# Nanobody substitutions against a PqqD family protein

This site asks a binder to satisfy charged groups, exposed backbone and nonpolar surface within one small area. The target, a PqqD family protein from Bdellovibrionota, presents a strand edge flanked by acidic and basic side chains, next to helices that mix hydrophobic and polar residues. The binder is a 124-residue nanobody. All structures and outcomes here are computed, so even plausible effects on binding remain unmeasured predictions.

Target sequence: MKLNANIAFNKVNDDEIKVLKLDDDNNVYTLEKYVAHVFEMVSNGDEVPAIKKKISEQLKSKSEKEIDAFLSSTMDEFQKLGFFE

Starting nanobody: QVQLQESGGGLVQAGGSLRLSCAASGRTLSDYAIGWFRQAPGKEREFVAAIRWSGGSTYDADSVKGRFAISRDNAKNTVYLQMNSLKPEDTAVYYCAALNLYIISTNPDDYDYWGQGTQVTVSS

The predicted pose of the binder on its target:
């Protein structure tokens, strides 16, 4: 997936990313923890298998089905929010 | 799936204080980030403050920075907005809203769940 041209972001720390829509001056997003990690990996061009491996290492108590659902819902949220093409 | 109800609004003189409450039912606040928005007559809804679930970190609009404080009480499933040093321009209907636990947005259109609102009127 590719970051939309109207999106800028800044990594505040390992668990926090600020996202800004450049064509909507008042819209600021703060992404935290696992959602921030997914955003960063997608923005770097990582594919779903690599993202799933990384998130599974962070969420060791979760089943593969739960991890797949988290990634699917997170990607859907990113599309809804207009972060990626 | 979550229901939100604001309370604590009212009429107050400039320089005064109010505390708003946002009570959640249906699910716990631990599943959401909670934001406060306000809408003055003839204006669009604007972001006021939000609370991060972990660590209790807060985010404030510049117009209220230093005057308003957001907090939570997990046992009561309630978020509070303490409003101090109130000004007439703070007059608005105040709404609480809920979004994904890990995302805080200043855009009201991104929030899935809303309370009914509570009126705050600050007289000079």
């Amino acid at each position: 997936m590719k970051l939309n041209a109207n999106i800028a972001f800044n990594k505040v720390n390992d668990d926090e990313i600020k996202v800004l829509k450049l064509d909507d001056d008042n819209n600021v997003y703060t992404l935290e923890k696992y959602v921030a990690h997914v955003f960063e990996m997608v923005s770097n061009g990582d594919e779903v298998p690599a993202i799933k491996k990384k998130i599974s290492e962070q969420l060791k108590s979760k089943s593969e089905k739960e991890i797949d659902a988290f990634l699917s819902s997170t990607m859907d949220e990113f599309q809804k929010l207009g972060f990626f093409e | 799936q979550v229901q939100l109800q604001e309370s604590g609004g009212g009429l107050v003189q400039a320089g005064g204080s109010l505390r708003l409450s946002c009570a959640a039912s249906g699910r716990t606040l631990s599943d959401y980030a909670i934001g406060w928005f306000r809408q003055a007559p003839g204006k669009e809804r604007e972001f006021v403050a939000a609370i991060r679930w972990s660590g209790g970190s807060t985010y404030d609009a510049d117009s209220v920075k230093g005057r308003f404080a957001i907090s939570r009480d997990n046992a009561k499933n309630t978020v509070y907005l303490q409003m101090n040093s109130l000004k007439p321009e703070d007059t608005a209907v105040y709404y609480c809203a809920a979004l994904n636990l890990y995302i805080i947005s200043t855009n009201p259109d991104d929030y899935d769940y809303w309370g009914q609102g509570t009126q705050v009127t600050v007289s000079s």

Numbering runs sequentially along each chain and follows no antibody scheme. Initially, the nanobody's CDR3 loop pairs with the target backbone at Val28, Thr30 and Glu32, while its CDR2 loop reaches target Glu16, Thr30 and Glu32. Each variant carries substitutions in the nanobody and is compared with the working design, the best obtained so far.

## 1. Positions 52 and 104

Arg52 to Asn replaces a CDR2 residue that forms salt bridges with target Glu16 and Glu32. Ile104 to Asn alters a CDR3 residue whose backbone pairs with target Thr30. The predicted result is a loss in affinity. No reliable pose emerges, and although neutral Asn cannot form salt bridges, either substitution could be responsible.

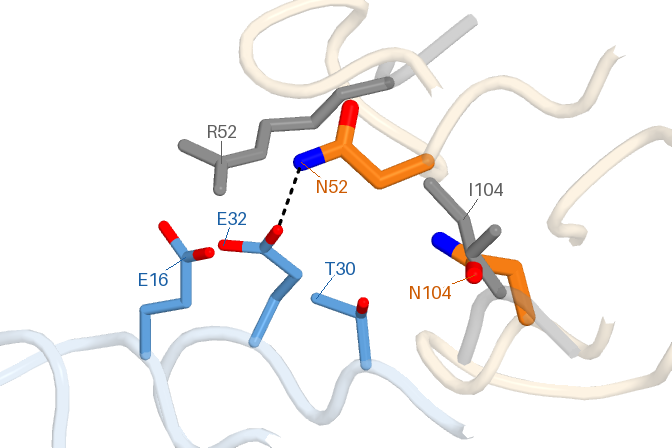
Arg52 to Asn and Ile104 to Asn near target Glu16, Thr30 and Glu32, with old side chains gray, new ones orange and target residues blue. Dashes in these pictures mark polar contacts in a single prediction; the text goes by what most predictions agree on, which may be fewer bonds.

## 2. Positions 54 and 110

Ser54 to Gly changes a residue without steady target contact. Asp110 to Glu lengthens one that hydrogen-bonds to target Tyr29 and touches Leu81. The pair seems to hurt modelled binding, and the complex is poorly defined. Glu may misplace the carboxylate, or Gly may loosen CDR2.

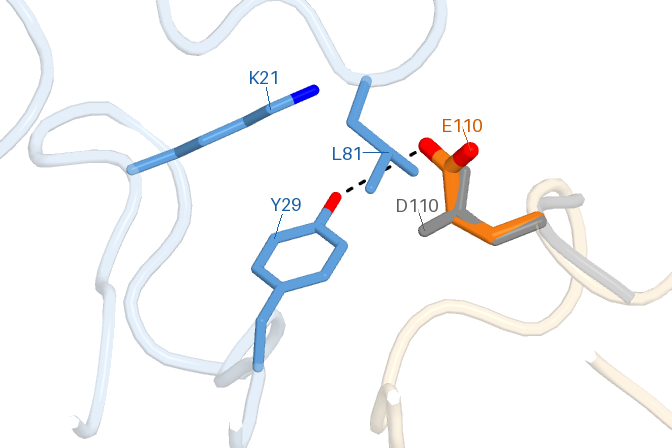
Asp110 to Glu near target Lys21, Tyr29 and Leu81.

## 3. Positions 52 and 106

Arg52 to Asn, at the salt-bridging position, accompanies Thr106 to Ile. Thr106 hydrogen-bonds to the backbone of target Asn26 and Val28. Against the working design, the computed outcome is negative for binding. The pose is uncertain, but Ile lacks the hydroxyl with which Thr can satisfy exposed backbone.

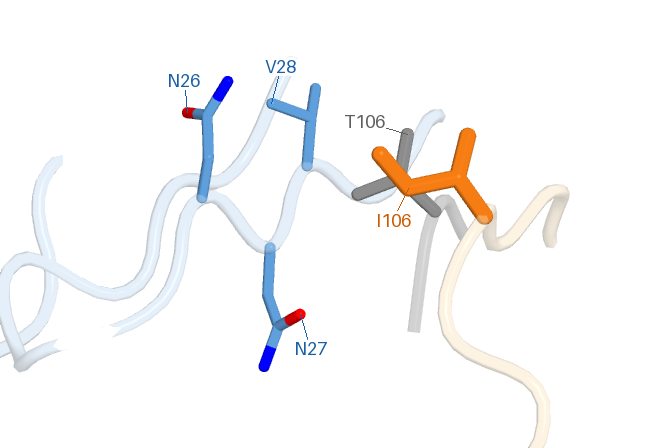
Thr106 to Ile near target Asn26, Asn27 and Val28.

## 4. Position 105

Ser105 to Arg enlarges a residue resting against target Tyr29. Predicted binding trails that of the working design. The variant has no dependable placement, perhaps because a long, charged side chain does not fit where CDR3 lies close to the strand.

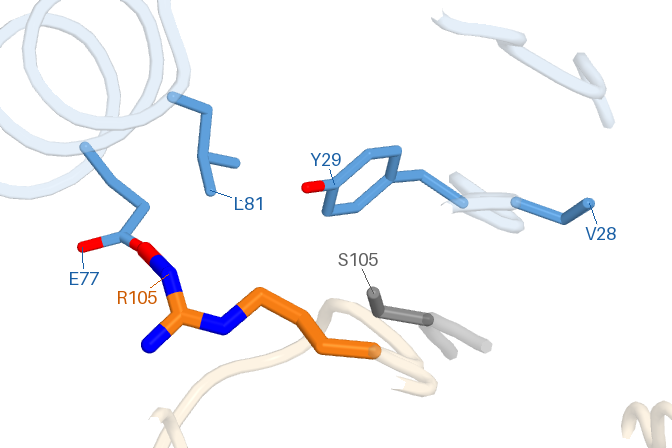
Ser105 to Arg near target Val28, Tyr29, Glu77 and Leu81.

## 5. Positions 102 and 110

Tyr102 to Ser shortens a residue that lies along target Glu32 through Val35 and pairs with the Glu32 backbone. Asp110 to Asn neutralizes the hydrogen-bond partner of target Tyr29. The models suggest a drop in affinity and leave the pose unresolved. Ser offers little reach or surface, while Asn may be a weaker acceptor than Asp.

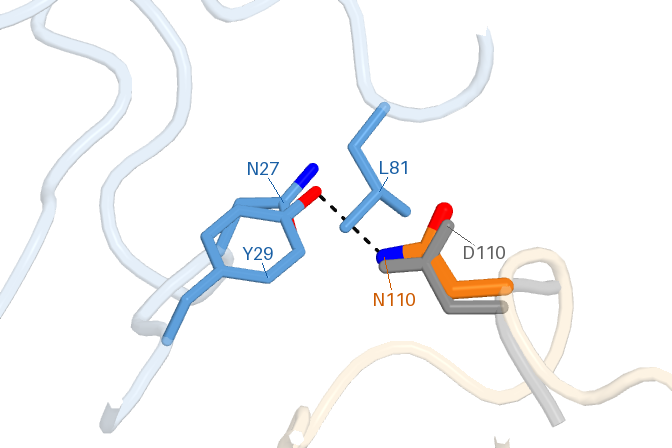
Asp110 to Asn near target Asn27, Tyr29 and Leu81.

## 6. Positions 52 and 105

Arg52 to Asn, opposite the target glutamates, is combined with Ser105 to Thr, which adds a methyl group beside target Tyr29. The combination appears to weaken predicted binding. Without a trustworthy pose, lost charge pairing cannot be separated from possible crowding.

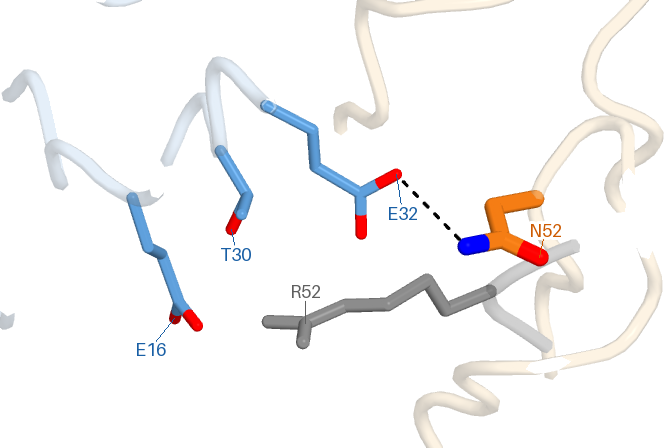
Arg52 to Asn near target Glu16, Thr30 and Glu32.

## 7. Positions 101 and 104

Leu101 to Ala trims a residue that only grazes target Glu32. Ile104 to Phe places a ring at the position paired with target Thr30. The computed effect on binding is unfavorable, and no clear binding mode results. The ring may crowd the strand, or Leu101 may help support the loop.

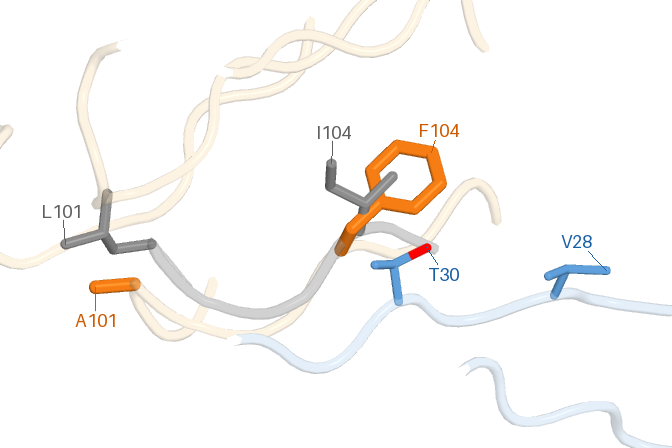
Leu101 to Ala and Ile104 to Phe, with target Val28 and Thr30.

## 8. Position 104

Ile104 to Asp introduces a charge where the nanobody backbone pairs with target Thr30. Modelled binding falls below that of the working design, with no settled pose. Asp favors strand conformations less than Ile and is costly to shield from water, so this side chain plausibly matters even though the original contact runs through the backbone.

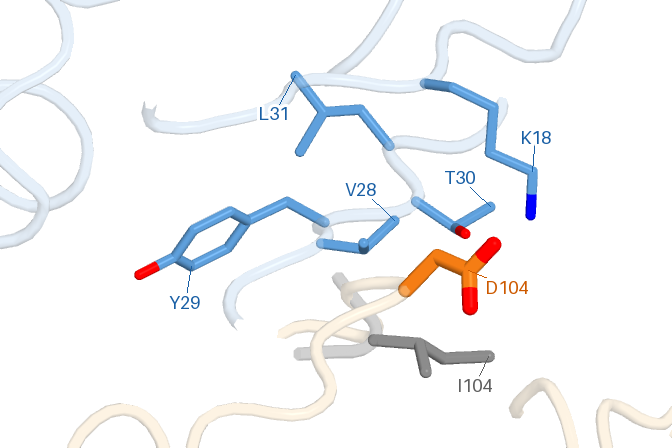
Ile104 to Asp, overlaid on the earlier pose, with target Lys18 and Val28 through Leu31.

## 9. Positions 52, 102 and 103

Arg52 to Asn and Tyr102 to Leu alter residues that contact target Glu32. Ile103 to Ser replaces a side chain nestled against target Leu31, Val35 and Leu81. The prediction is a probable loss in affinity. The pose is indeterminate, and leaving the hydrophobic patch uncovered is one of several possible causes.

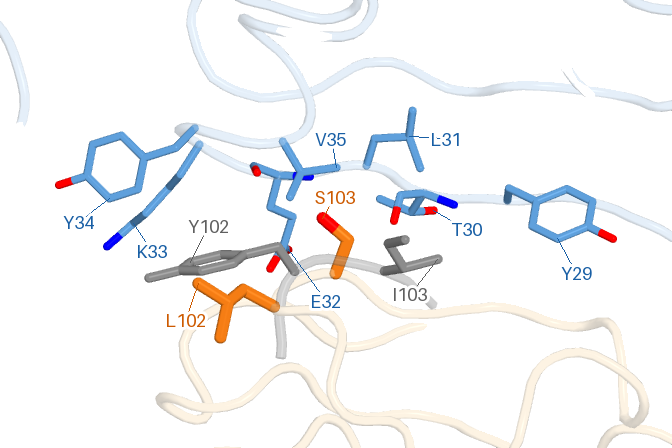
Tyr102 to Leu and Ile103 to Ser, overlaid on the earlier pose, with target Tyr29 through Val35.

## 10. Positions 102 and 104

Tyr102 to Ile and Ile104 to Trp change the residues paired with the backbone of target Glu32 and Thr30, respectively. Together they seem to impair modelled binding. No convincing complex forms, possibly because Ile lacks reach and a polar tip at 102, or because Trp is too bulky at 104.

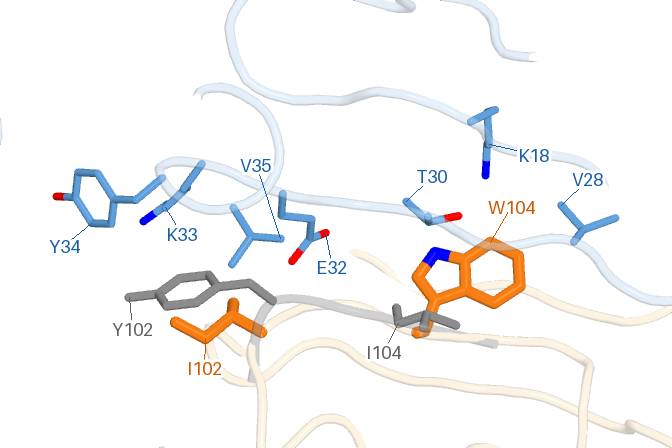
Tyr102 to Ile and Ile104 to Trp, overlaid on the earlier pose, with target residues including Thr30, Glu32 and Val35.

## 11. Positions 103, 105 and 106

Ile103 to Ser, Ser105 to Leu and Thr106 to Lys alter residues facing the target's Leu31 patch, Tyr29 and Val28 backbone, respectively. The computed outcome is negative for binding, and the placement is unreliable. Lost hydrophobic contact, added bulk and a missing Thr hydroxyl could each contribute.

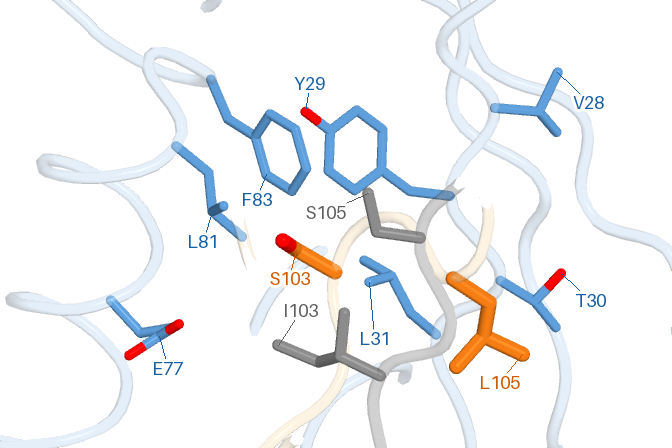
Ile103 to Ser and Ser105 to Leu, overlaid on the earlier pose, with target residues including Tyr29, Leu31 and Leu81.

## 12. Positions 104 and 107

Ile104 to Tyr changes the partner of target Thr30, and Asn107 to Ser shortens a residue hydrogen-bonded to target Asn27. Predicted binding lags behind that of the working design, without a well-defined pose. Every aromatic tried at 104 has fared poorly, though always alongside another substitution.

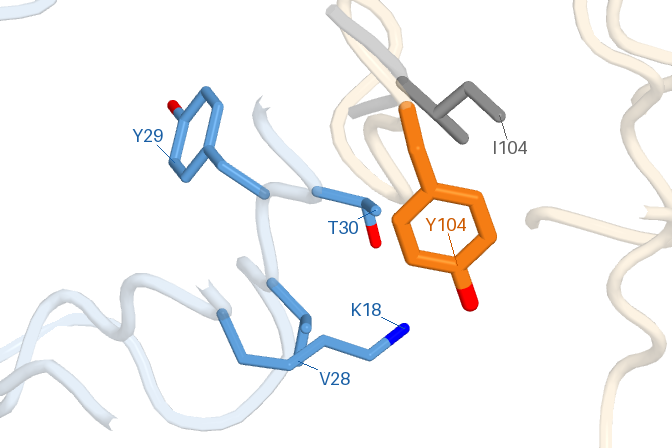
Ile104 to Tyr, overlaid on the earlier pose, with target Lys18, Val28, Tyr29 and Thr30.

## 13. Position 100

Asn100 to Thr changes a CDR3 residue in marginal contact with target Val35. The predicted result is a large gain in affinity, and this variant becomes the working design.

Thr100 hydrogen-bonds to target Glu77 and rests against it. Elsewhere, nanobody Trp53 gains contact with target Glu32, while Arg52 loses its salt bridge to that residue and Tyr59 leaves target Thr30. Nanobody Asp112 also approaches the like-charged Glu77. The gain despite these costs suggests that the small, branched Thr helps seat CDR3 against the target helix.

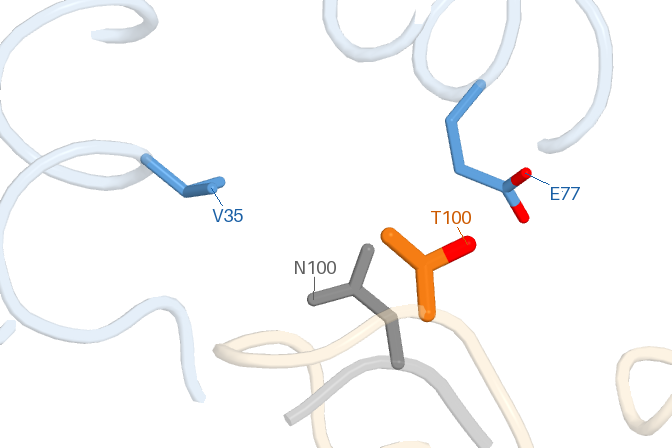
Asn100 to Thr near target Val35 and Glu77.

## 14. Positions 103, 104 and 106

Ile103 to Asn replaces a residue now touching target Leu31, Val35, Glu77 and Leu81. Ile104 to Leu and Thr106 to Ile alter the partners of target Thr30 and Val28. The set seems to hurt predicted binding severely and yields no credible pose. A polar amide on the hydrophobic patch and the lost hydroxyl are likelier causes than the conservative Leu.

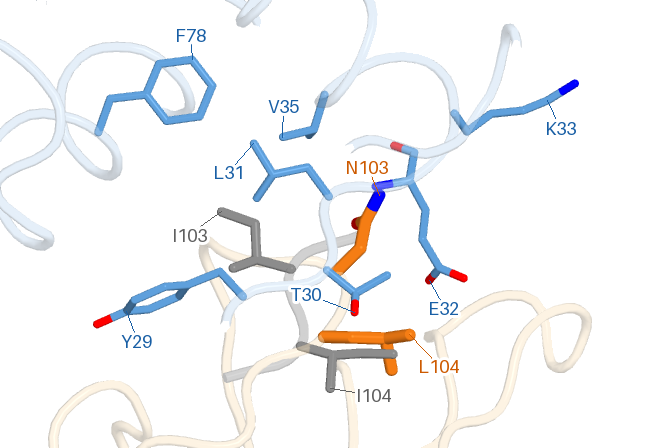
Ile103 to Asn and Ile104 to Leu, overlaid on the earlier pose, with target residues including Thr30, Leu31, Val35 and Phe78.

## 15. Positions 52, 58 and 104

Arg52 to His changes a residue that salt-bridges target Glu16 and lies near Lys18. Thr58 to Lys changes one that brushes target Lys18, and Ile104 to Asn alters the partner of target Thr30. The computed outcome is strongly negative for binding, with the pose undetermined. His is mostly neutral, the new Lys may repel Lys18, and Asn may disfavor strand pairing.

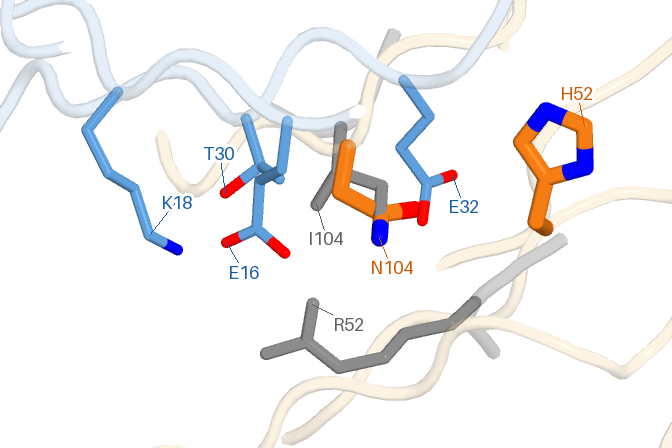
Arg52 to His and Ile104 to Asn, overlaid on the earlier pose, with target Glu16, Lys18, Thr30 and Glu32.

## 16. Positions 102 and 111

Tyr102 to Arg replaces the ring lying along target Glu32 through Val35. Tyr111 to Trp changes a residue without steady target contact. Predicted binding surpasses that of the working design, and both substitutions are carried forward.

Arg102 gives up the Glu32 backbone pairing, lies against target Val35 and Phe70, and hydrogen-bonds to Ser73 and Thr74, while its backbone bonds to Glu77. Nanobody Leu101 also meets Glu77. Tyr59 replaces Trp53 against target Glu32, and Arg52 loses its salt bridge to Glu16. A long chain with a polar tip plausibly suits the mixed helical surface. Trp111 stays clear of the target, though an indirect contribution remains possible.

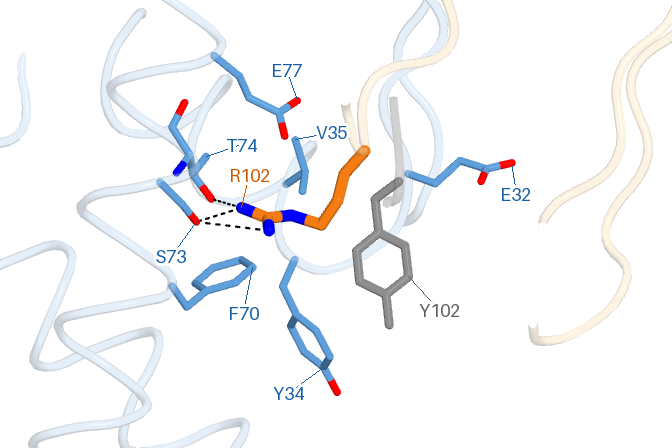
Tyr102 to Arg near target Glu32, Tyr34, Val35, Phe70, Ser73, Thr74 and Glu77.

## 17. Positions 57, 102 and 104

Ser57 to Arg changes a CDR2 residue with no steady target contact. Arg102 to Lys alters the side chain reaching target Ser73 and Thr74, and Ile104 to Leu alters the partner of target Thr30. The models indicate a gain in affinity, and the working design takes on all three.

Arg57 forms salt bridges with target Glu16 and Glu32, as Arg52 originally did, despite sitting near Lys18. Lys102 keeps the helix contacts and adds a salt bridge to target Glu77, while Leu104 preserves the backbone pairing. Nanobody Asp110 loses its hydrogen bond to target Tyr29 and its contact with Leu81. Improved charge pairing is a likely explanation, but no substitution is tested alone.

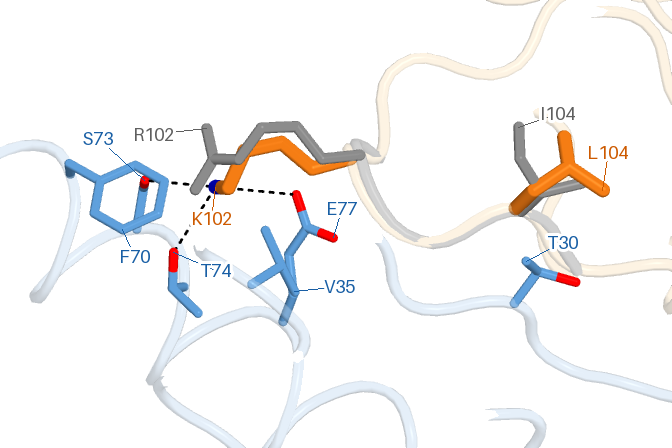
Arg102 to Lys and Ile104 to Leu near target Thr30, Val35, Phe70, Ser73, Thr74 and Glu77.

## 18. Position 103

Ile103 to Arg replaces a residue surrounded by target Tyr29, Leu31, Val35, Phe78 and Leu81, with its backbone bonded to Glu77. The substitution seems to damage predicted binding badly, and no reliable pose remains. Burying a charge in this hydrophobic pocket is probably too costly, even with Glu77 nearby.

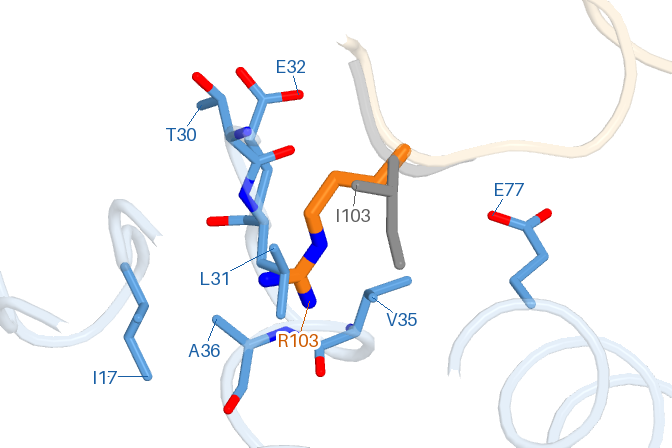
Ile103 to Arg, overlaid on the earlier pose, with target residues including Leu31, Val35 and Glu77.

## The final design and what the target favors

The best design is variant 17, which carries Ser57 to Arg, Asn100 to Thr, Tyr102 to Lys, Ile104 to Leu and Tyr111 to Trp. Its interface is confidently modelled, and it is predicted to bind far better than the starting nanobody.

Final nanobody: QVQLQESGGGLVQAGGSLRLSCAASGRTLSDYAIGWFRQAPGKEREFVAAIRWSGGRTYDADSVKGRFAISRDNAKNTVYLQMNSLKPEDTAVYYCAALTLKILSTNPDDWDYWGQGTQVTVSS

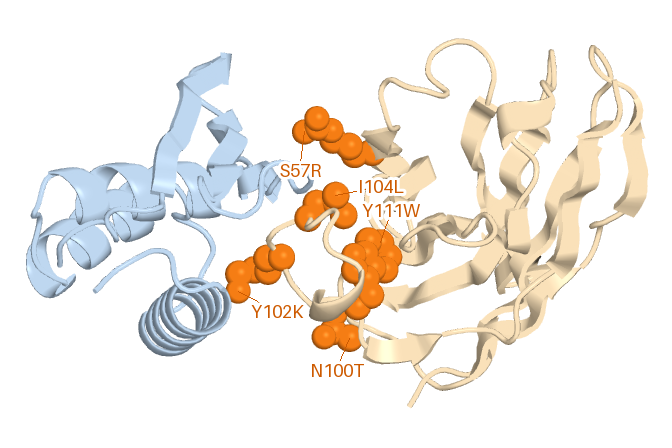
The final complex, with the target pale blue, the nanobody pale orange and side chains that differ from the start as orange spheres.

The predictions favor a hydrophobic anchor at nanobody position 103, with Ile in the pocket around target Leu31, Val35 and Phe78. Beside it, positions 104 to 107 follow the target strand and adjoining loop. Favored residues here are aliphatic Ile or Leu at 104, small Ser at 105, and hydrogen-bonding Thr and Asn at 106 and 107.

Around that core, the models favor Lys or Arg at nanobody position 102, reaching target Ser73, Thr74 and Glu77, with Leu101 lying against Glu77 and Leu81. Thr at 100 gives the largest predicted step, although it is not among the final interface contacts and may act by shaping the loop. In CDR2, Arg57 complements target Glu16 and Glu32, supported by Tyr59.

The clearest substitutions to avoid, each tested alone, are Arg at nanobody positions 103 or 105 and Asp at 104. Polar residues at 103, aromatics at 104 and replacements for Arg52 or Thr106 also look unfavorable, but that evidence comes only from combined substitutions.